Q: The target is a TlpA disulfide reductase family protein from Achromobacter, possibly just one domain of it: MRRLPWTCLALCAATAIASAQPRPVSRPPAGQAWDFSLPALDGGRFVRLASLEGPVLVNFWSRDCPPCVTELPRLQRFADAHPAWTVLLVSTDAPAAATEFARRHDVRLPVLRPGGNVVALMRAAGNRGGALPLTVATR

The starting binder is a nanobody, numbered sequentially along its chain: EVQLVESGGGLVQTGDSLRLSCAASGSFSNVAFAAWFRQAPGKQRELVARVWLGGIISYADFAKVRFTISRDTAKQTVYLQMSSLRPEDTAVYYCAVKSSYGFYWGQGTQVTVSS

Modelled complex:
Amino acid sequence: MRRLPWTCLALCAATAIASAQPRPVSRPPAGQAWDFSLPALDGGRFVRLASLEGPVLVNFWSRDCPPCVTELPRLQRFADAHPAWTVLLVSTDAPAAATEFARRHDVRLPVLRPGGNVVALMRAAGNRGGALPLTVATR
Amino acid sequence: EVQLVESGGGLVQTGDSLRLSCAASGSFSNVAFAAWFRQAPGKQRELVARVWLGGIISYADFAKVRFTISRDTAKQTVYLQMSSLRPEDTAVYYCAVKSSYGFYWGQGTQVTVSS
Repeated sequence: MRRLPWTCLALCAATAIASAQPRPVSRPPAGQAWDFSLPALDGGRFVRLASLEGPVLVNFWSRDCPPCVTELPRLQRFADAHPAWTVLLVSTDAPAAATEFARRHDVRLPVLRPGGNVVALMRAAGNRGGALPLTVATR
Repeated sequence: EVQLVESGGGLVQTGDSLRLSCAASGSFSNVAFAAWFRQAPGKQRELVARVWLGGIISYADFAKVRFTISRDTAKQTVYLQMSSLRPEDTAVYYCAVKSSYGFYWGQGTQVTVSS
């Protein structure tokens, strides 16, 4: 019996690499800048996406979204395992509700408040259906 | 450009405490996080503790009770207070900072905990 070709081993390795990222993941439309400046949930300092060096994951979530809640521990593990990435959570909830939820669920990632145009921001990232969770990779 | 210099490592006994320091040369601007990682012989580098922008702190499970990360923004220094040290905490400890200028690692400081 002949040994398996190298291409079969390479394909198996490729599938393992593809499963390392949280799902679902979107990328901003090619040729258009996707940026924001949003305040932190806990302190009011604004975070400008364009001011962050290296790769950033931005996750849009709601406390009333069961798939969002299931994804939060996966995002935490991703951030811990991939230190070059910055992971930002954007709540679509009112700030008080988002704060209580993050505390109750021991969320250990930075949470930003939604801006007045969070729906437009998600649409500009390619989320035309308005579905949550939305995770956007920026590089 | 930022350089990170760790200090405070050394040889200690089980049950001892150590405080690691990480001083930055140059200016930190728009810091996404500051963190401590460690690497034991024959193991992969792993997160110990991270302080994110806005001050939210994340600990690895092994560190939650015994270790404390803190940051002095005025001195541009990150600390790791380690208490109740065990032989399995033996590792090279690395400081890491991600800022608007890039992602930086220190050279590491050895912590050795004897039985």

A: All structures and effects on binding here are computed, with nothing measured in an assay.

Q: What does F103L do in the binder's CDR3?

A: The predicted effect is positive. Leu103 rests against the target's Pro83 and Ala84, just as Phe103 does. The smaller, more flexible side chain may fit that nonpolar spot better, though the contacts alone don't show why. This candidate becomes the template for further swaps.

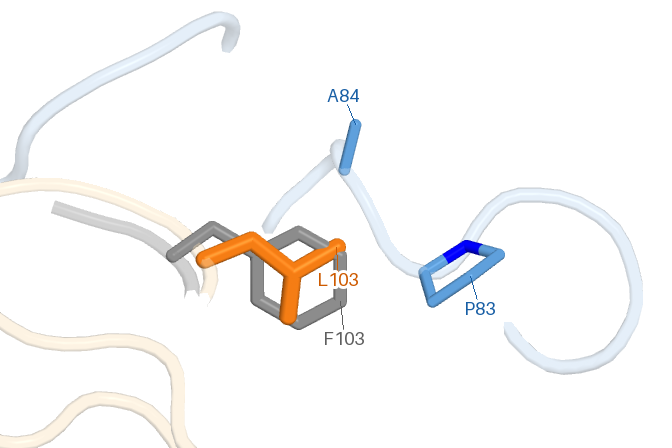
F103L beside the target's Pro83 and Ala84, with the old side chain gray, the new one orange and target residues blue. Here and below, any dashes link polar atoms that lie close in one sampled model; the text goes by what most predictions agree on, which may be fewer bonds.

Q: What about G54S+S100L, in CDR2 and CDR3?

A: The predicted effect is strongly negative. In the template, Gly54 only grazes the target's Asp42, and Ser100 its Ser51 and Glu53. After the swaps, no reliable binding arrangement emerges. Either could be responsible, and neither is kept.

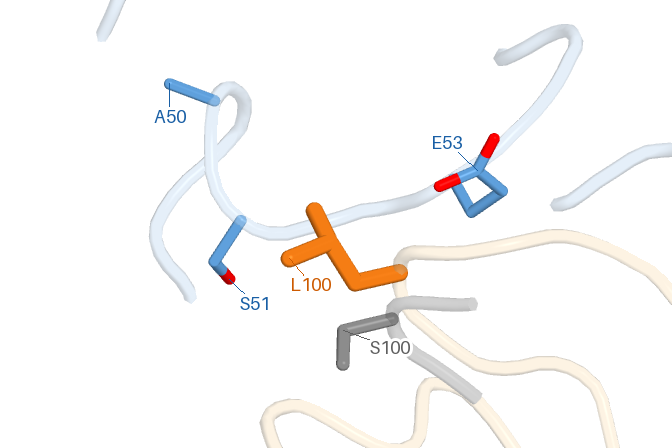
S100L with the target's Ala50, Ser51 and Glu53.

Q: And G54N by itself?

A: This too has a strongly negative predicted effect. With asparagine replacing the glycine near the target's Asp42, the binder cannot be placed with confidence. Position 54 evidently matters despite its faint contact, so Gly54 stays.

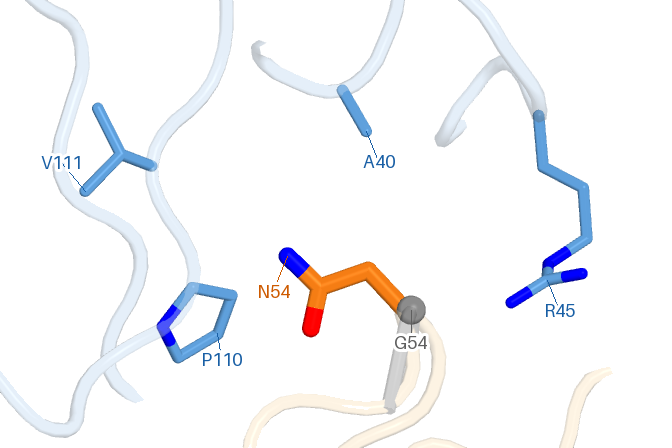
G54N near the target's Ala40, Arg45, Pro110 and Val111.

Q: How does Y59T+S99N fare?

A: It comes out negative in the prediction and is dropped. The binder's position 59, in CDR2, has no lasting target contact either way, while position 99, in CDR3, brushes the target's Glu53 before and after. The contacts don't explain the loss.

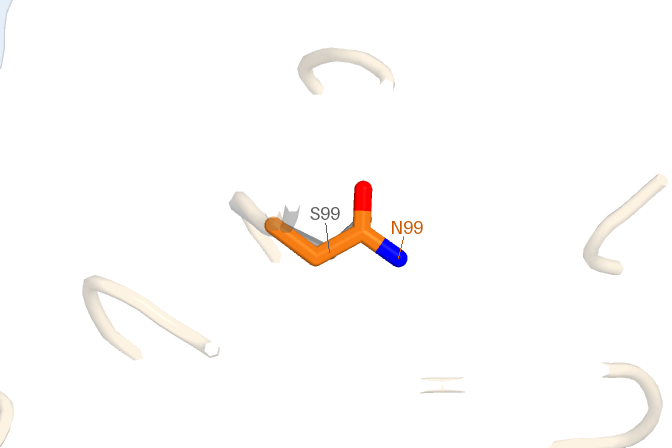
S99N, with no target residue near enough to draw.

Q: What happens with F33Y in CDR1?

A: Here the predicted effect is positive. Phe33 lies against the target's Pro83, and Tyr33 keeps that packing while adding a hydrogen bond to the proline's backbone. The likely benefit is the hydroxyl, which finds a partner without giving up the ring. Tyr33 joins Leu103 in the template.

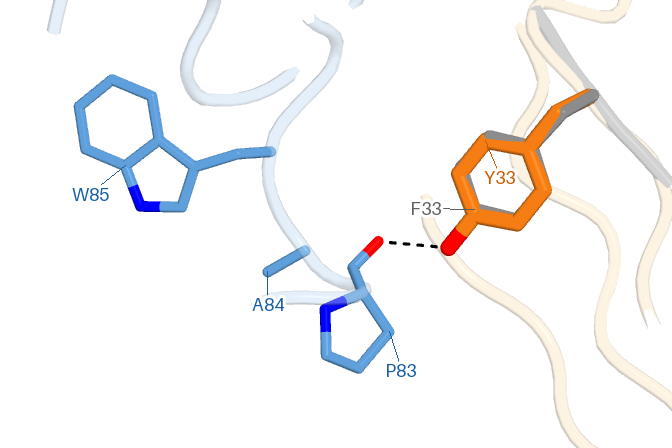
F33Y beside the target's Pro83, Ala84 and Trp85.

Q: And A32I+L53F, in CDR1 and CDR2?

A: The pair has a positive predicted effect. Ala32 touches the target's Thr86, whereas Ile32 meets its Leu52. Phe53 retains the leucine's contacts with the target's Val47 and Pro110 and also reaches Leu88 and Leu112. Fuller coverage of this hydrophobic patch is a plausible cause, though neither swap is isolated here.

The binder also gains hydrogen bonds from its Val31 and Ser100 backbones to the target's Arg45 and Glu53, respectively. Its Ser58 trades a bond to the target's Gln76 for packing against Arg108, and its Trp52 leaves the target's Ala79 and Thr86. Both swaps enter the template.

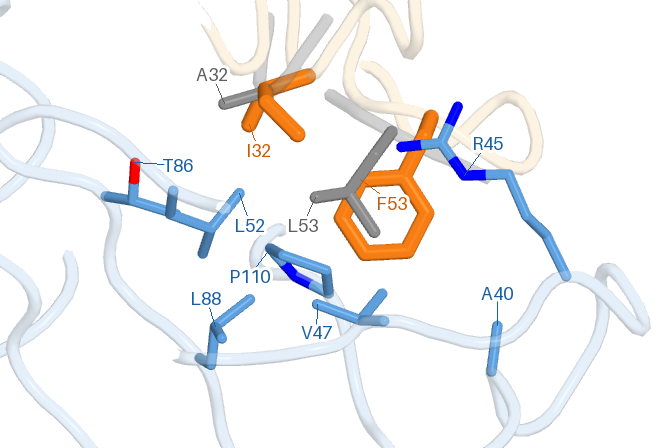
A32I+L53F among the target's Arg45, Val47, Leu52, Thr86, Leu88 and Pro110.

Q: What follows from Y33R+W52L?

A: A large negative effect is predicted, and the template stands. The binder's Tyr33 bonds to the backbone of the target's Pro83, while Trp52 in CDR2 bonds to the Arg108 backbone and lies against Leu109 and Pro110. The candidate has no dependable placement. Leucine lacks tryptophan's broad ring and hydrogen-bond donor, which may matter, but the arginine could equally be at fault.

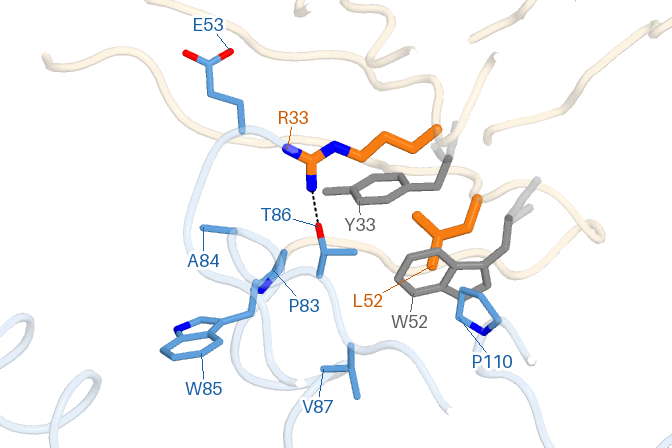
Y33R+W52L near the target's Pro83, Ala84, Thr86 and Pro110.

Q: How about I56W in CDR2?

A: Its predicted effect is negative. Ile56 sits against the target's Arg108 and Leu109. Trp56 keeps Leu109 and spreads over Leu41, Ala102, Val107, Pro110 and Val111, and the binder's Trp52 regains the target's Thr86. However, the binder's Ile57 loses its backbone hydrogen bond to the target's Arg108, and the binder's Lys64 comes close to that same positive charge. These costs may outweigh the wider packing, so Ile56 stays.

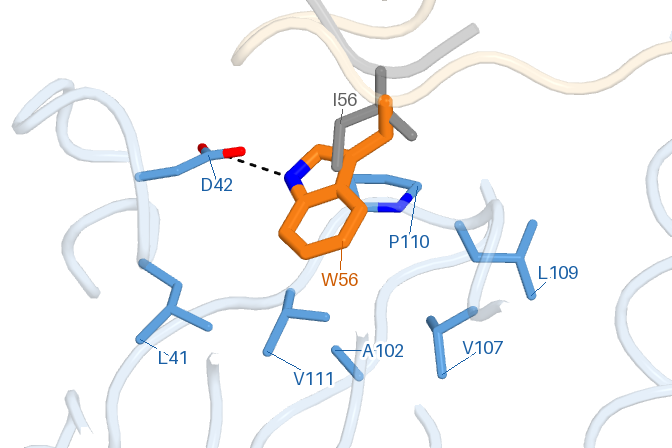
I56W among the target's Leu41, Ala102, Val107, Leu109, Pro110 and Val111.

Q: What does W52F+F53P do to that loop?

A: The prediction is strongly negative, with no trustworthy complex, and the pair is discarded. Phenylalanine cannot make Trp52's hydrogen bond to the target's Arg108 backbone. Proline constrains the loop and offers much less than Phe53 to the target's Val47, Leu88, Pro110 and Leu112. Either change might account for it.

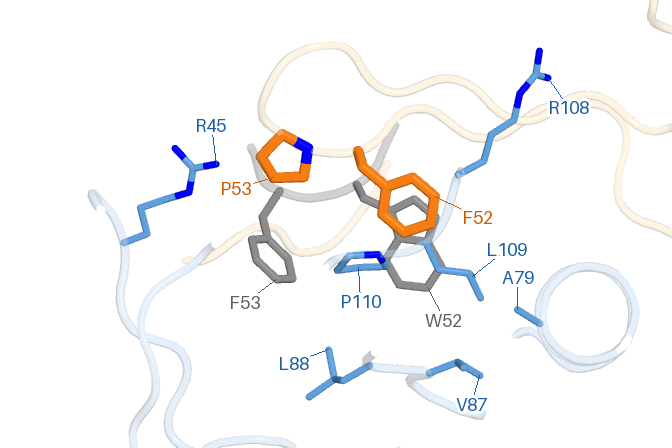
W52F+F53P near the target's Leu88, Arg108, Leu109 and Pro110.

Q: And K98Q in CDR3?

A: The predicted effect is sharply negative. Lys98 hydrogen-bonds to the target's Thr86 and Glu53 backbone and packs against Ala84, whereas Gln98 merely rests on the target's Leu52. The binder's Trp52 and Ile57 also lose their bonds to the target's Arg108. The long, charged lysine seems to help position the whole binder, and it is retained.

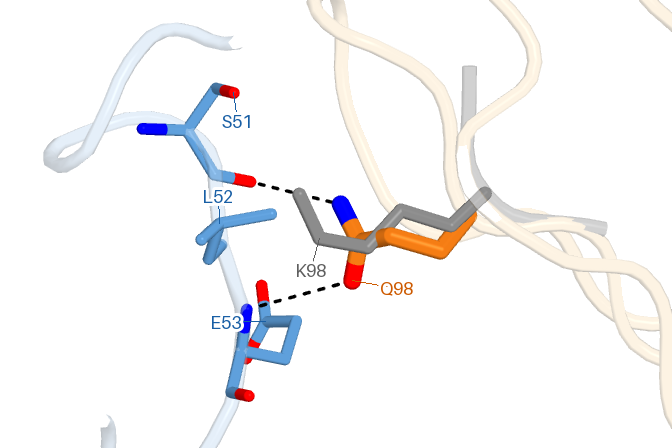
K98Q near the target's Ser51, Leu52 and Glu53, with the old binder laid onto the new pose.

Q: What about Y101S, also in CDR3?

A: The predicted effect is neutral. Tyrosine and serine alike only skim the target's Glu53, so the ring appears to add little. The template keeps Tyr101.

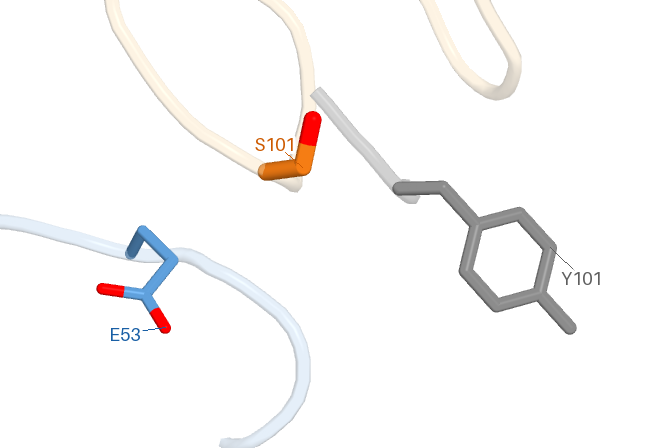
Y101S beside the target's Glu53.

Q: And I57L+Y101S together?

A: Again the prediction is neutral, and neither is adopted. The binder's position 57, in CDR2, bonds to the target's Arg108 through its backbone, which leucine preserves. Ser101 still just brushes the target's Glu53. The binder's Ser58 exchanges packing on the target's Arg108 for a hydrogen bond to Gln76.

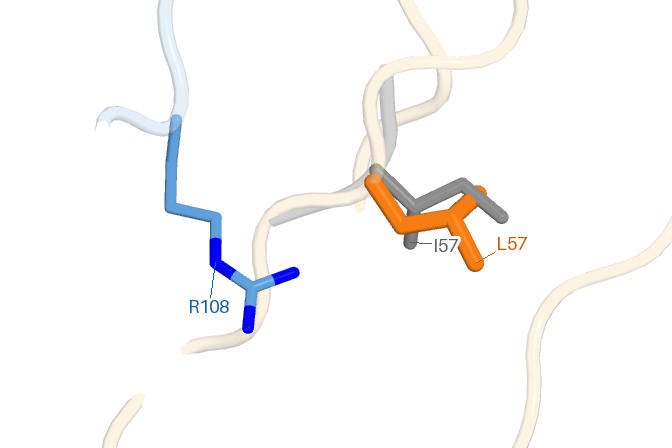
I57L beside the target's Arg108.

Q: How does I32T fare in CDR1?

A: No real change is predicted, so Ile32 remains. Thr32 contacts the target's Thr86 instead of Leu52. The binder's Lys98 gains a salt bridge with the target's Glu53 and a bond to the Ala84 backbone, while the binder's Ser100 loses its backbone bond with Glu53. This tolerance hints that Phe53 supplies much of the benefit of A32I+L53F, without proving it.

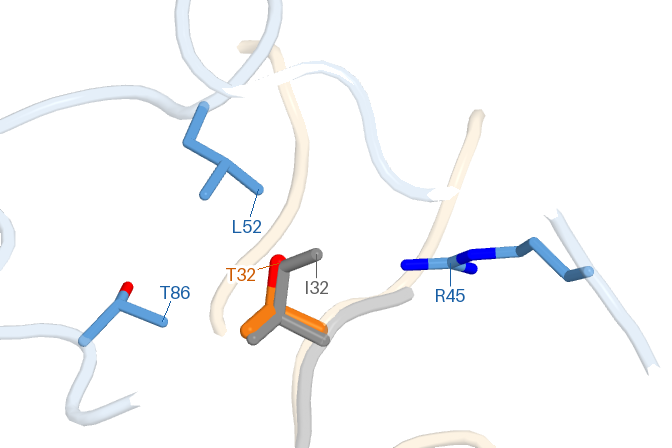
I32T near the target's Arg45, Leu52 and Thr86.

Q: What about I57L alone?

A: It is neutral in the prediction and is not carried forward. The backbone bond to the target's Arg108 survives, and the binder's Ser58 again switches from Arg108 to Gln76. A contact made by the main chain can plausibly accept either side chain.

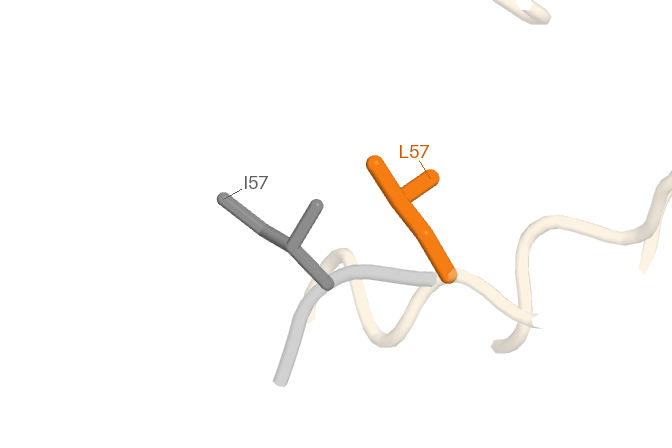
I57L, with no target residue close enough to show.

Q: What does Y33G do?

A: The predicted effect is heavily negative. Gly33 loses the tyrosine's bond to the target's Pro83 backbone and makes no stable contact. The binder's Lys98 shifts from the target's Glu53 and Ala84 to the backbones of Pro83 and Trp85, and the binder's Arg50 forms a salt bridge with the target's Asp80. These apparently cannot make up for the missing side chain, and Tyr33 stays.

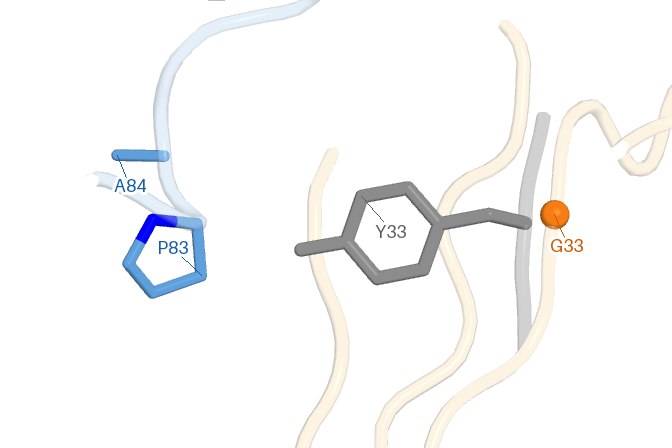
Y33G beside the target's Pro83 and Ala84.

Q: And F53Y+I56L in CDR2?

A: A strongly negative effect is predicted, leaving the template unchanged. Tyr53 keeps the target's Val47 and meets Arg45, but gives up Leu88, Pro110 and Leu112. Leu56 holds the isoleucine's contacts with the target's Arg108 and Leu109. The binder's Trp52 loses the target's Leu109, while the binder's Arg50 gains a salt bridge to Asp80. The hydroxyl may suit the hydrophobic patch poorly, though Leu56 could contribute too.

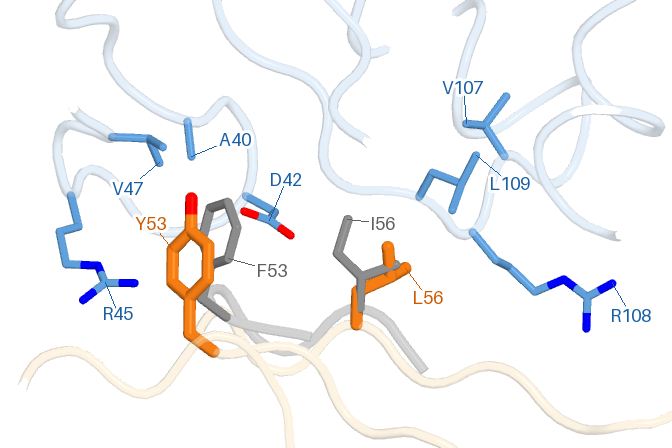
F53Y+I56L near the target's Arg45, Val47, Arg108 and Leu109.

Q: What happens with G54P?

A: The predicted effect is neutral, and Gly54 is kept. Where glycine hardly reaches the target's Asp42, Pro54 packs against it and Ala40, but the binder's Trp52 loses its bond to the target's Arg108 backbone. Gain and loss may cancel. This position therefore has room for some side chain, and asparagine's trouble may lie in its polarity or shape, although that swap is made on an earlier template.

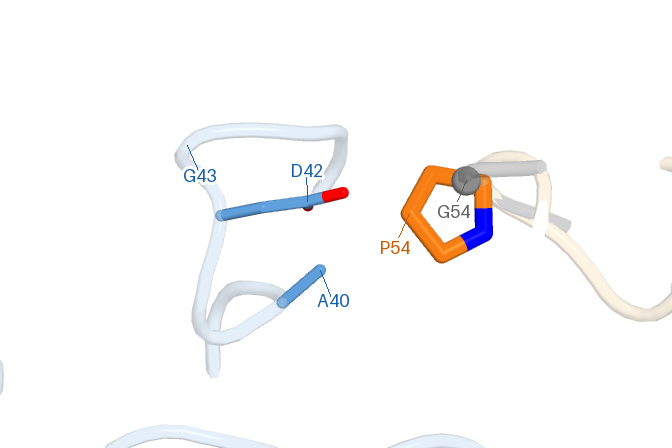
G54P beside the target's Ala40, Asp42 and Gly43.

Q: Which design is best overall?

A: The template carrying A32I+F33Y+L53F+F103L. Its predicted effect relative to the start is strongly positive, and its interface is modelled with confidence: EVQLVESGGGLVQTGDSLRLSCAASGSFSNVIYAAWFRQAPGKQRELVARVWFGGIISYADFAKVRFTISRDTAKQTVYLQMSSLRPEDTAVYYCAVKSSYGLYWGQGTQVTVSS

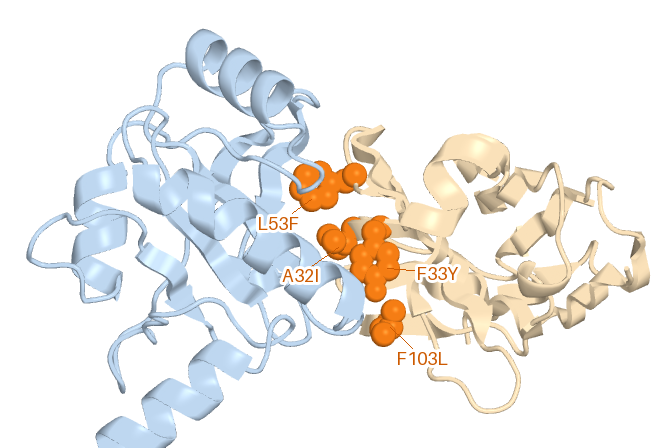
The whole final complex, with the target pale blue, the binder pale orange and side chains that differ from the start as orange spheres.

Q: What does this target want from a binder?

A: The predictions favor nonpolar packing combined with hydrogen bonds to the target's backbone. Around the target's Pro83 and Ala84, they prefer tyrosine at binder position 33 and leucine at 103, alongside the framework's Phe37 and Trp105. The target's Val47, Leu88, Pro110 and Leu112 appear to suit a nonpolar ring such as the binder's Phe53. Its Arg108 to Pro110 stretch is held by the binder's Trp52, Ile56 and the Ile57 backbone. The binder's Lys98 supplies a long, charged hydrogen-bond donor for the target's Glu53 backbone and Thr86.

The swaps tried at binder positions 32, 57 and 101 are tolerated in the best design, as is proline at 54. The predictions argue against glycine at 33, asparagine at 54, tryptophan at 56 and glutamine at 98. They also discourage replacing the binder's Trp52 or Phe53, although that evidence comes only from paired swaps. Extra contacts are not enough when they come at the expense of the existing bonds and hydrophobic packing.